# A nanobody interface with a putative pterin-4-alpha-carbinolamine dehydratase

## The target and its site

The target is a bacterial protein annotated as a putative pterin-4-alpha-carbinolamine dehydratase. The site on it combines a loop, nearby strands and a largely nonpolar helical surface. The binder is a 121-residue nanobody (VHH). All structures here are models, and every effect on binding is a prediction drawn from them, not a measurement.

Target sequence: MTTADELRARHCTPQTQALPEARVAALLALLDGWQREGKAIVRTFSFPYYAATLGFVNRIAPMIHEQDHHPELTVTYNRCTVRYWTHSVDGGQGGLSENDFICAARIDALYREAL

Starting nanobody sequence: QVQLQESGGGLVQPGGSLRLSCAASGRTDSEYDMSWFRQAPGKEREFVATAHWDDRDTFYADSVQGRFTVSRDNAKNTVYLQMNSLKPEDTAVYYCAIHDRKSWTFEPLYWGQGTQVTVSS

Predicted starting complex, target first:
């Protein structure tokens, strides 16, 4: 019943336990273009020129700051790769929390709204 | 002010080729980059390829790298997309777009109306 719209409306909160694998699969199925990579989820966004790529970073930065949940961003001339995971779960072993999926859904919406 | 008209779409078998064209008319003979985007059914619109006006550098999305070639004819204000080794996942409406390289947004200045490409047996 959870939709991507409902997911992106949630707010990040402190997390201590990594999500069960069944929950990860369910949340990932709500997103398009995101892939599991180890303990993280990743999506690469492509652009026609460098200022547009940085413009995407500038567009998502306020959301990242407000949610206080930070991705790894890799920026090239025409690509921005967004990698989310939560280092604090499972006693610092790290993994995926609901926060990773909330922020992924919010980034997708910000990208879609521009195009 | 600026109008973009795509052409060359159609039905093609997997492994086939198509060449799309997009002519710009109106007041854009200036230093703008021209690019292609596509939107598959049920998916978001996504970047495909771009051709820069000045040095004709080209950039491609990973999914089309090595199969698609973008080029432009500045005298005709026209951009082309040569699509080779087409796959069913290339099925989409293809849009032409113009960018102001000074812009810090990733939203194009102008969009074309789109041309349908269908890759199926």
């Amino acid at each position: 019943m959870t939709t991507a719209d409902e997911l992106r409306a949630r707010h990040c909160t402190p997390q201590t336990q990594a999500l069960p694998e069944a929950r990860v699969a369910a949340l990932l199925a709500l997103l398009d273009g995101w892939q599991r990579e180890g303990k993280a989820i990743v999506r690469t966004f492509s652009f026609p020129y460098y200022a547009a790529t940085l413009g995407f970073v500038n567009r998502i930065a306020p959301m990242i700051h407000e949610q206080d949940h930070h991705p790894e961003l890799t920026v090239t001339y025409n690509r921005c790769t967004v990698r989310y995971w939560t280092h604090s779960v499972d006693g610092g072993q790290g993994g995926l929390s609901e926060n990773d999926f909330i922020c992924a859904a919010r980034i997708d919406a910000l990208y879609r709204e521009a195009l | 002010q600026v109008q973009l008209q795509e052409s060359g779409g159609g039905l093609v078998q997997p492994g086939g080729s198509l060449r799309l064209s997009c002519a710009a008319s109106g007041r854009t003979d200036s230093e703008y980059d021209m690019s292609w985007f596509r939107q598959a059914p049920g998916k978001e619109r996504e970047f495909v390829a771009t051709a820069h006006w000045d040095d004709r550098d080209t950039f491609y999305a990973d999914s089309v790298q090595g199969r698609f070639t973008v080029s432009r004819d500045n005298a005709k204000n026209t951009v082309y997309l040569q699509m080779n080794s087409l796959k069913p996942e290339d099925t989409a409406v293809y849009y032409c777009a113009i960018h102001d390289r000074k812009s810090w947004t990733f939203e194009p200045l102008y969009w074309g109306q789109g041309t349908q490409v269908t890759v199926s047996s």

Residues are numbered sequentially along each chain, not by an antibody scheme. In the starting model, the binder's CDR3 runs past target Pro48 and Tyr49 and onto the helices bearing Ala51 to Arg59 and Leu110 to Ala114. CDR2 meets target Pro48, Tyr77 and Asn78, while the framework forms salt bridges with target Asp32, Arg43, Arg79 and Arg112. Each design is made from the best design so far, initially the starting nanobody, and only improvements are carried forward.

## The CDR3 loop

Relative to the starting nanobody, R101K with P108G makes the predicted interaction much weaker. Binder Arg101 originally rests against target Tyr49, and binder Pro108 only grazes target Leu115. The variant cannot be placed reliably on the target. Lysine lacks the flat guanidinium group that suits an aromatic neighbor, and glycine removes proline's restraint on the backbone, but either replacement could be responsible.

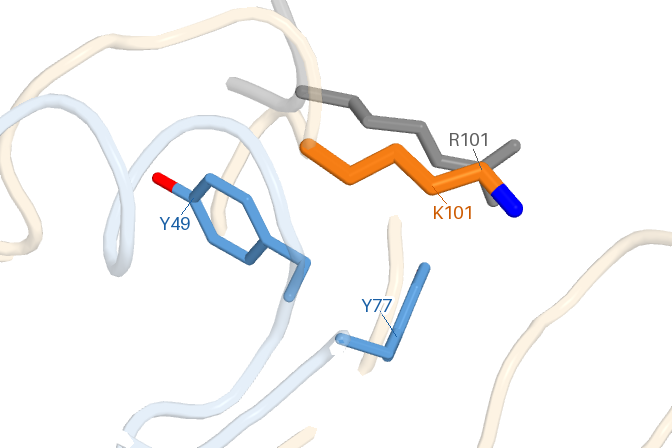
R101K near target Tyr49 and Tyr77, with the old side chain gray, the new one orange and target residues blue, as in all close-ups. Dashes in these pictures mark polar contacts in a single prediction; only those that persist from model to model count as bonds in the text.

P108W is predicted to destabilize the complex. The tryptophan finds no consistent partner where proline brushed target Leu115. Elsewhere, binder His52 loses its hydrogen bond to the backbone of target Pro48, and binder Phe106 loses contact with target Arg59. These indirect losses suggest that the proline helps to position the loop.

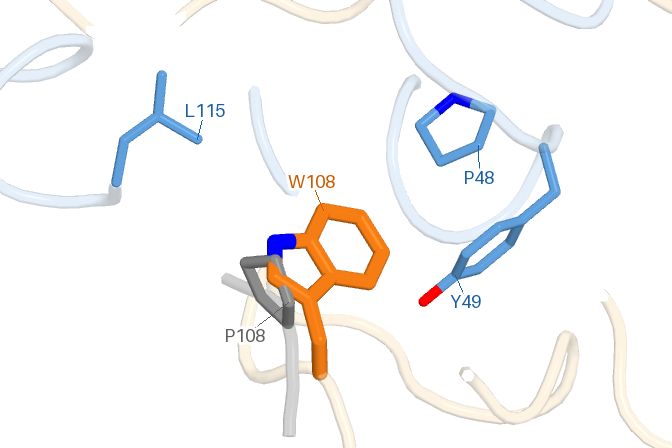
P108W with target Pro48, Tyr49 and Leu115.

With S103I, the target is expected to find the nanobody an essentially unchanged partner. The backbone of binder Ser103 hydrogen-bonds to target Tyr49, whereas isoleucine makes only glancing contact with Tyr49 and Ala51. Neither that bond nor added nonpolar bulk appears decisive here, and serine stays.

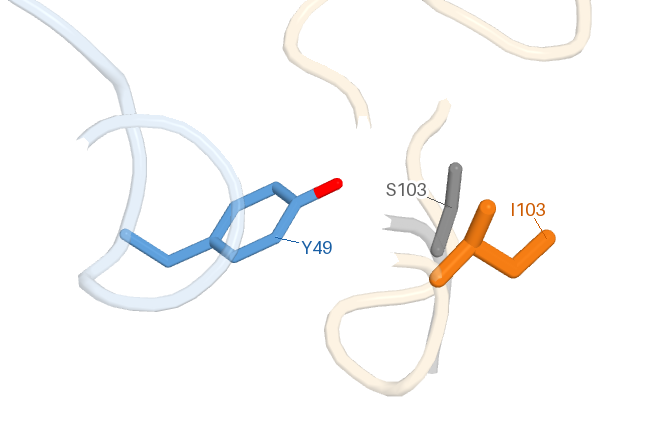
S103I beside target Tyr49.

Compared with the best design so far, E107G weakens the modeled association. Binder Glu107 lightly touches target Ala114, and glycine lightly touches Ala114 and Leu115, so the contacts do not explain the loss. Glycine may make this stretch of CDR3 too flexible.

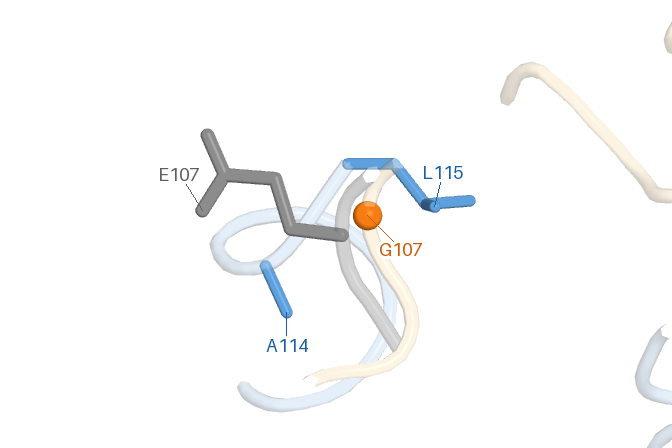
E107G with target Ala114 and Leu115.

The predicted interface with F106Y is far worse than that of the best design so far. Binder Phe106 sits in a pocket formed by target Phe47, Ala52, Gly55, Phe56, Arg59, Tyr111, Ala114 and Leu115. With tyrosine, no dependable binding arrangement emerges. The only addition is a hydroxyl at the ring's tip, which probably meets a close-fitting, nonpolar wall with no hydrogen-bond partner.

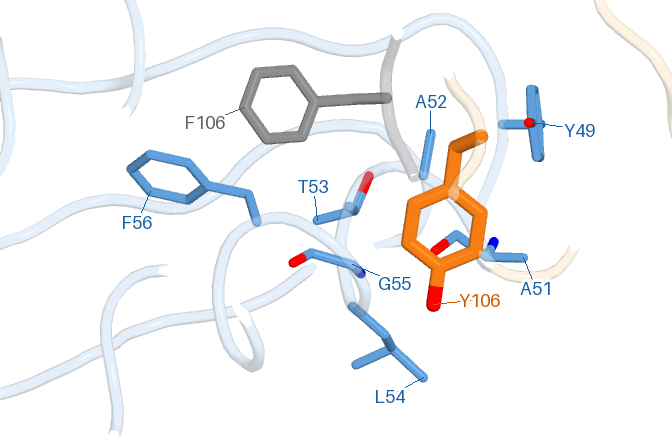
F106Y laid onto the earlier design's pose, with target Tyr49 and Ala51 through Phe56.

S103N makes the predicted interaction neither stronger nor weaker. Asparagine keeps the hydrogen bond from the binder's backbone to target Tyr49, as is reasonable for a bond that uses no side-chain atom of the binder. The starting nanobody remains the best design so far.

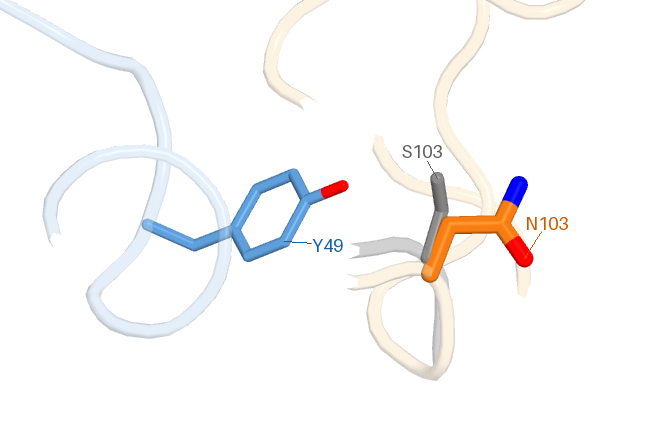
S103N beside target Tyr49.

## CDR2 and CDR3 on either side of the target loop

T50I greatly destabilizes the modeled complex. Binder Thr50, in CDR2, lies against target Pro48, and the isoleucine variant has no well-defined position on the target. Both residues are beta-branched, but isoleucine is larger and has no hydroxyl. The space beside Pro48 may be too tight for it, or may call for a polar group.

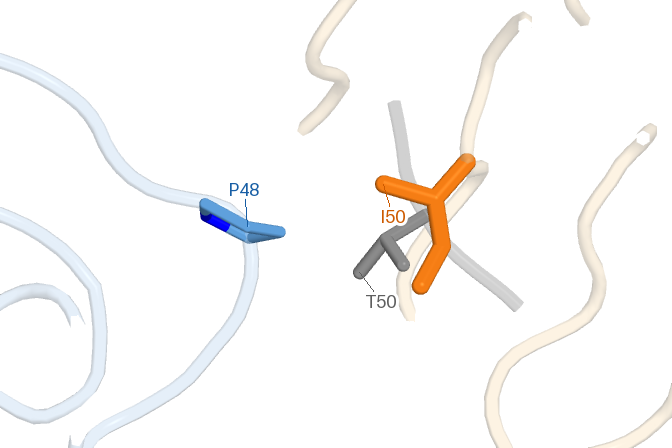
T50I against target Pro48.

Given F59V and W104F together, the nanobody is predicted to be a tighter partner. In CDR2, binder Phe59 contacts target Tyr77 and Asn78, whereas valine contacts Pro48 and Asn78. In CDR3, phenylalanine at 104 covers target Ala51 and Leu54, as tryptophan did. Binder Arg101 gains a hydrogen bond to target Tyr77. Meanwhile, binder His52 loses its bond to the target Pro48 backbone and its packing on Tyr77, and the backbone of binder Tyr60 loses its bond to target Arg79.

The smaller side chains may let the nanobody settle differently, although the benefit cannot be assigned to either one. Both are carried forward in the new best design so far.

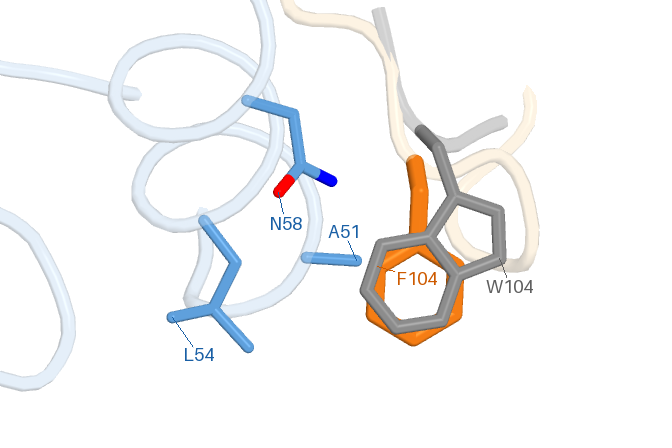
W104F with target Ala51, Leu54 and Asn58.

## CDR3 along the target helices

E107N leaves the computed association about where it was. Binder Glu107 now packs against target Ala114, while asparagine only skims Ala114 and Leu115. The backbone bond from binder Ser103 to target Tyr49, absent in the best design so far, returns, but binder Arg101 loses its bond to target Tyr77 and binder Trp111 leaves target Leu115. Since asparagine is tolerated and glycine was not, having a side chain at 107 seems to matter more than having a charge. Glutamate is retained.

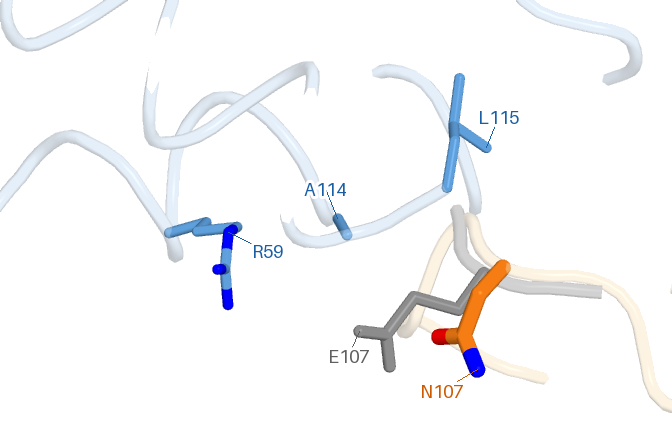
E107N with target Arg59, Ala114 and Leu115.

The modeled interface with F104W and T105S is about equal to that of the best design so far. Either ring at binder position 104 covers target Ala51 and Leu54. Binder Thr105 makes light contacts with target Tyr49, Ala51, Ala52 and Gly55, while serine forms a backbone hydrogen bond to Tyr49. The helical patch appears to accept both aromatics, though the two replacements could offset each other. Neither is kept.

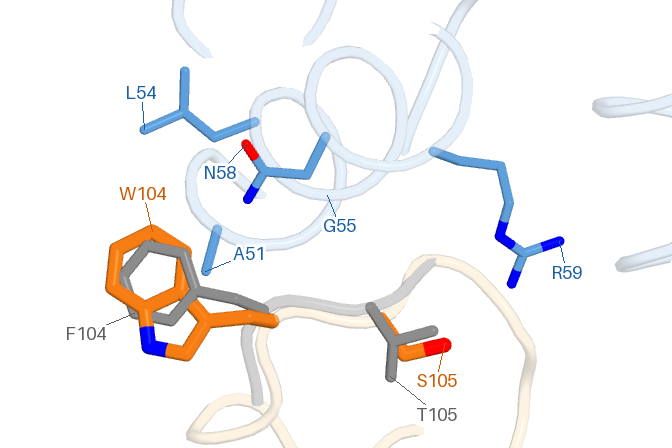
F104W and T105S with target Ala51, Leu54, Gly55, Asn58 and Arg59.

Relative to the best design so far, S103R makes the predicted interaction stronger. Binder Ser103 at this stage only grazes target Tyr49, Ala51 and Ala52, and arginine likewise only grazes Tyr49 and Ala51. Direct contacts do not account for the gain. Because isoleucine and asparagine brought no benefit in the starting nanobody, a long, positively charged side chain may help through solvation or longer-range electrostatics. Arg103 is carried forward.

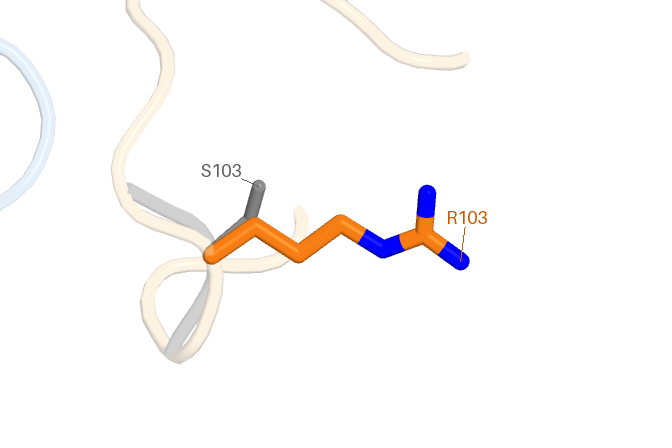
S103R, with no target residue close enough to be drawn.

F104T is predicted to destabilize the complex severely. Binder Phe104 lies across target Ala51 and Leu54, whereas threonine scarcely reaches Ala51 and Gly55. A new salt bridge between binder Glu107 and target Arg59 does not compensate. The patch probably needs a broad nonpolar cover, which phenylalanine and tryptophan provide and a short polar side chain cannot.

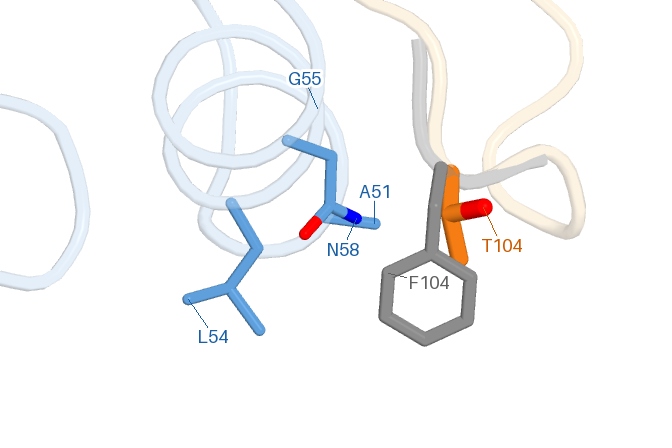
F104T with target Ala51, Leu54, Gly55 and Asn58.

With R103K, the target is expected to find the nanobody neither a tighter nor a looser partner. Both side chains make the same marginal contacts with target Tyr49 and Ala51. This fits a preference for length or positive charge over anything specific to guanidinium, and arginine stays.

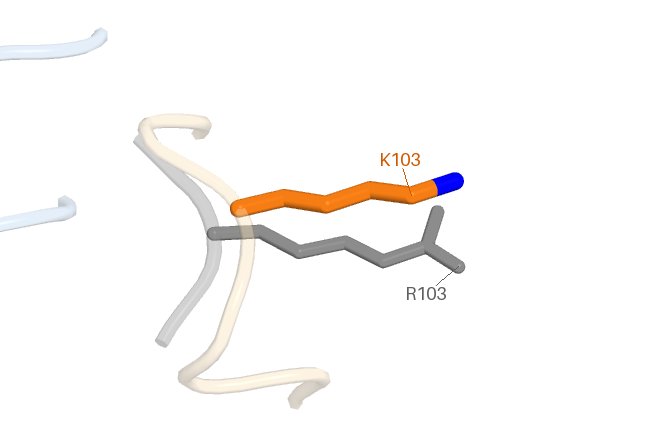
R103K, with no target residue near enough to be shown.

H99A with D100F greatly weakens the modeled association. Binder His99 packs against target Pro48 and Tyr49, and binder Asp100 lightly touches Tyr49. The variant yields no trustworthy placement. Alanine removes a ring from the target loop, while phenylalanine puts nonpolar bulk in place of an aspartate that may shape CDR3. Their separate effects are unknown.

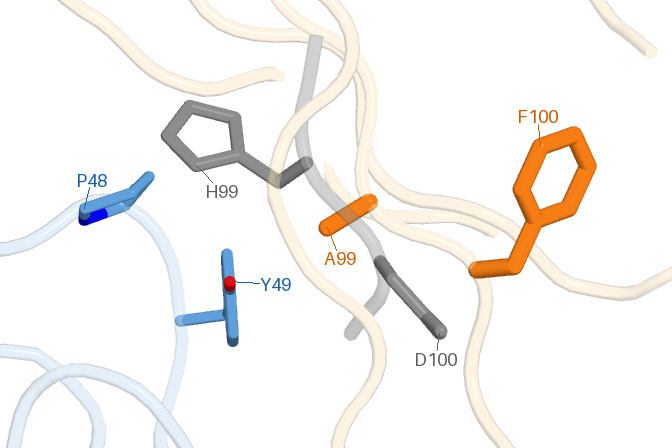
H99A and D100F with target Pro48 and Tyr49.

The predicted interface with F106D is far worse than that of the best design so far. Binder Phe106 contacts target Phe47, Ala52, Phe56, Arg59, Tyr111, Ala114 and Leu115, but with aspartate the model finds no convincing complex. A short carboxylate would leave most of the pocket empty and be costly to bury, even with target Arg59 nearby.

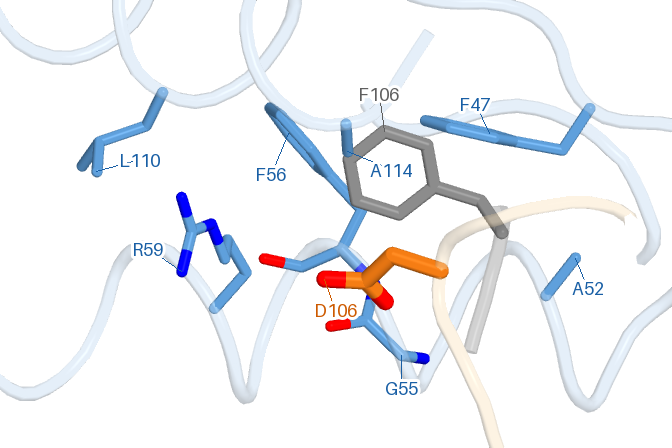
F106D laid onto the earlier design's pose, with target Phe47, Ala52, Gly55, Phe56, Arg59, Leu110 and Ala114.

F106W makes the predicted interaction stronger. Tryptophan keeps the phenylalanine's contacts except target Ala52, adds Gly55, and hydrogen-bonds to the backbone of target Tyr111. Further hydrogen bonds appear from binder Thr50 to the target Pro48 backbone, from binder Asp57 to target Tyr77, and from the binder Arg103 backbone to target Tyr49.

The pocket thus has room for a larger ring, and the placement of polar atoms may be what separates tryptophan from tyrosine. The indole NH can pair with a backbone carbonyl, whereas the tyrosine hydroxyl presumably finds no partner. Trp106 is carried forward.

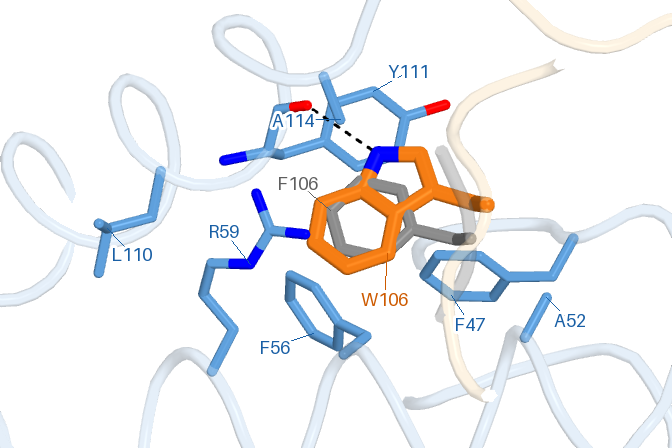
F106W with target Phe47, Ala52, Phe56, Arg59, Leu110, Tyr111 and Ala114.

## CDR2 beside target Tyr77

D57G leaves the modeled complex about as stable as before and is not kept. Binder Asp57 hydrogen-bonds to target Tyr77, while glycine has no persistent contact. The bond seems to contribute little, perhaps because water can replace it.

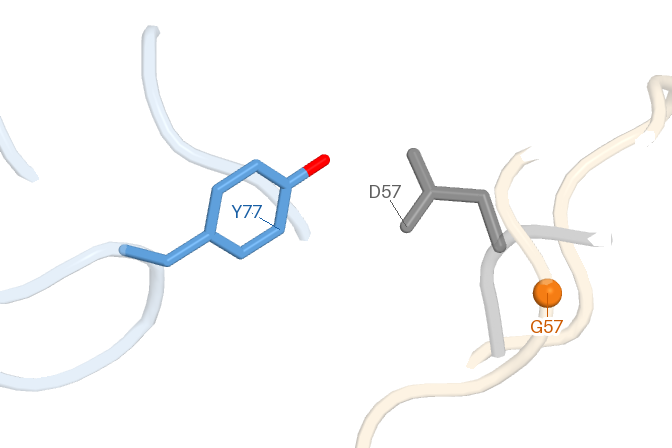
D57G beside target Tyr77.

With D57K, the nanobody is again predicted to be an essentially unchanged partner. Lysine packs against target Tyr77 instead of hydrogen-bonding to it. Binder His52 also regains contact with Tyr77, while binder Thr50 loses its bond to the target Pro48 backbone. Position 57 appears indifferent to charge, and aspartate stays.

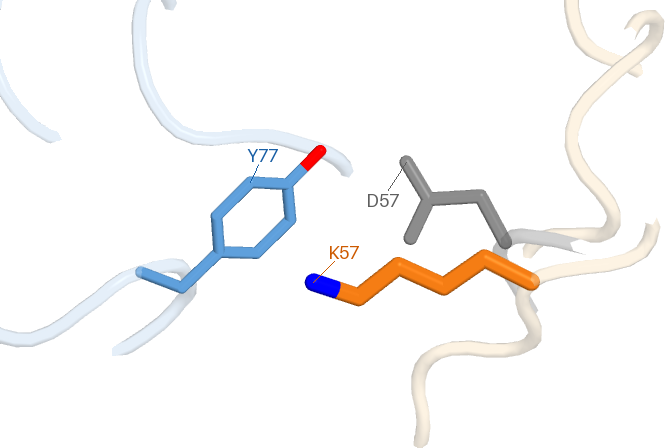
D57K beside target Tyr77.

## The complete interface

The best design overall carries F59V, S103R, W104F and F106W. Its interface is modeled with confidence, and it is predicted to bind far better than the starting nanobody.

Final nanobody sequence: QVQLQESGGGLVQPGGSLRLSCAASGRTDSEYDMSWFRQAPGKEREFVATAHWDDRDTVYADSVQGRFTVSRDNAKNTVYLQMNSLKPEDTAVYYCAIHDRKRFTWEPLYWGQGTQVTVSS

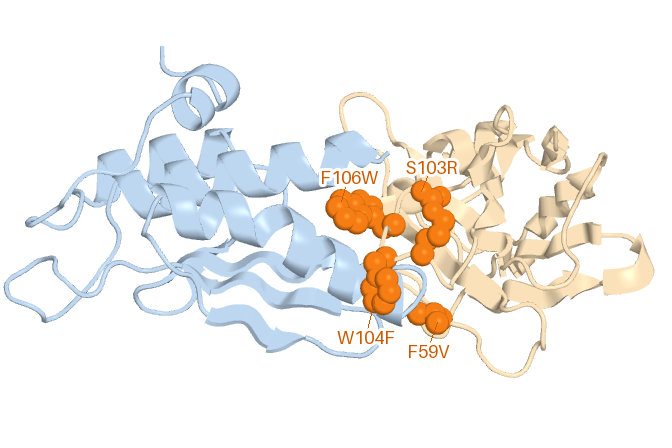
The final complex, with the target pale blue, the binder pale orange and the side chains that differ from the start as orange spheres.

The predictions favor two aromatic anchors in CDR3. At binder position 106, tryptophan best suits the pocket lined by target Phe47, Phe56, Tyr111 and Leu115, with phenylalanine next. At 104, phenylalanine or tryptophan covers target Ala51 and Leu54.

Around target Pro48 and Tyr49, the models favor keeping binder Thr50 and the CDR3 stretch of His99, Asp100 and Arg101, although those three were changed only in paired replacements. Arginine or lysine is preferred at binder position 103, proline at 108, and glutamate or asparagine at 107. Binder Val59 is supported only as part of a pair, and position 57 is permissive. The framework's salt bridges to target Asp32, Arg43 and Arg79 and its packing on Leu115 are present in the final model, but their importance is untested.

The predictions argue against tyrosine or aspartate at binder position 106, a small polar residue such as threonine at 104, isoleucine at 50, glycine at 107 and tryptophan at 108.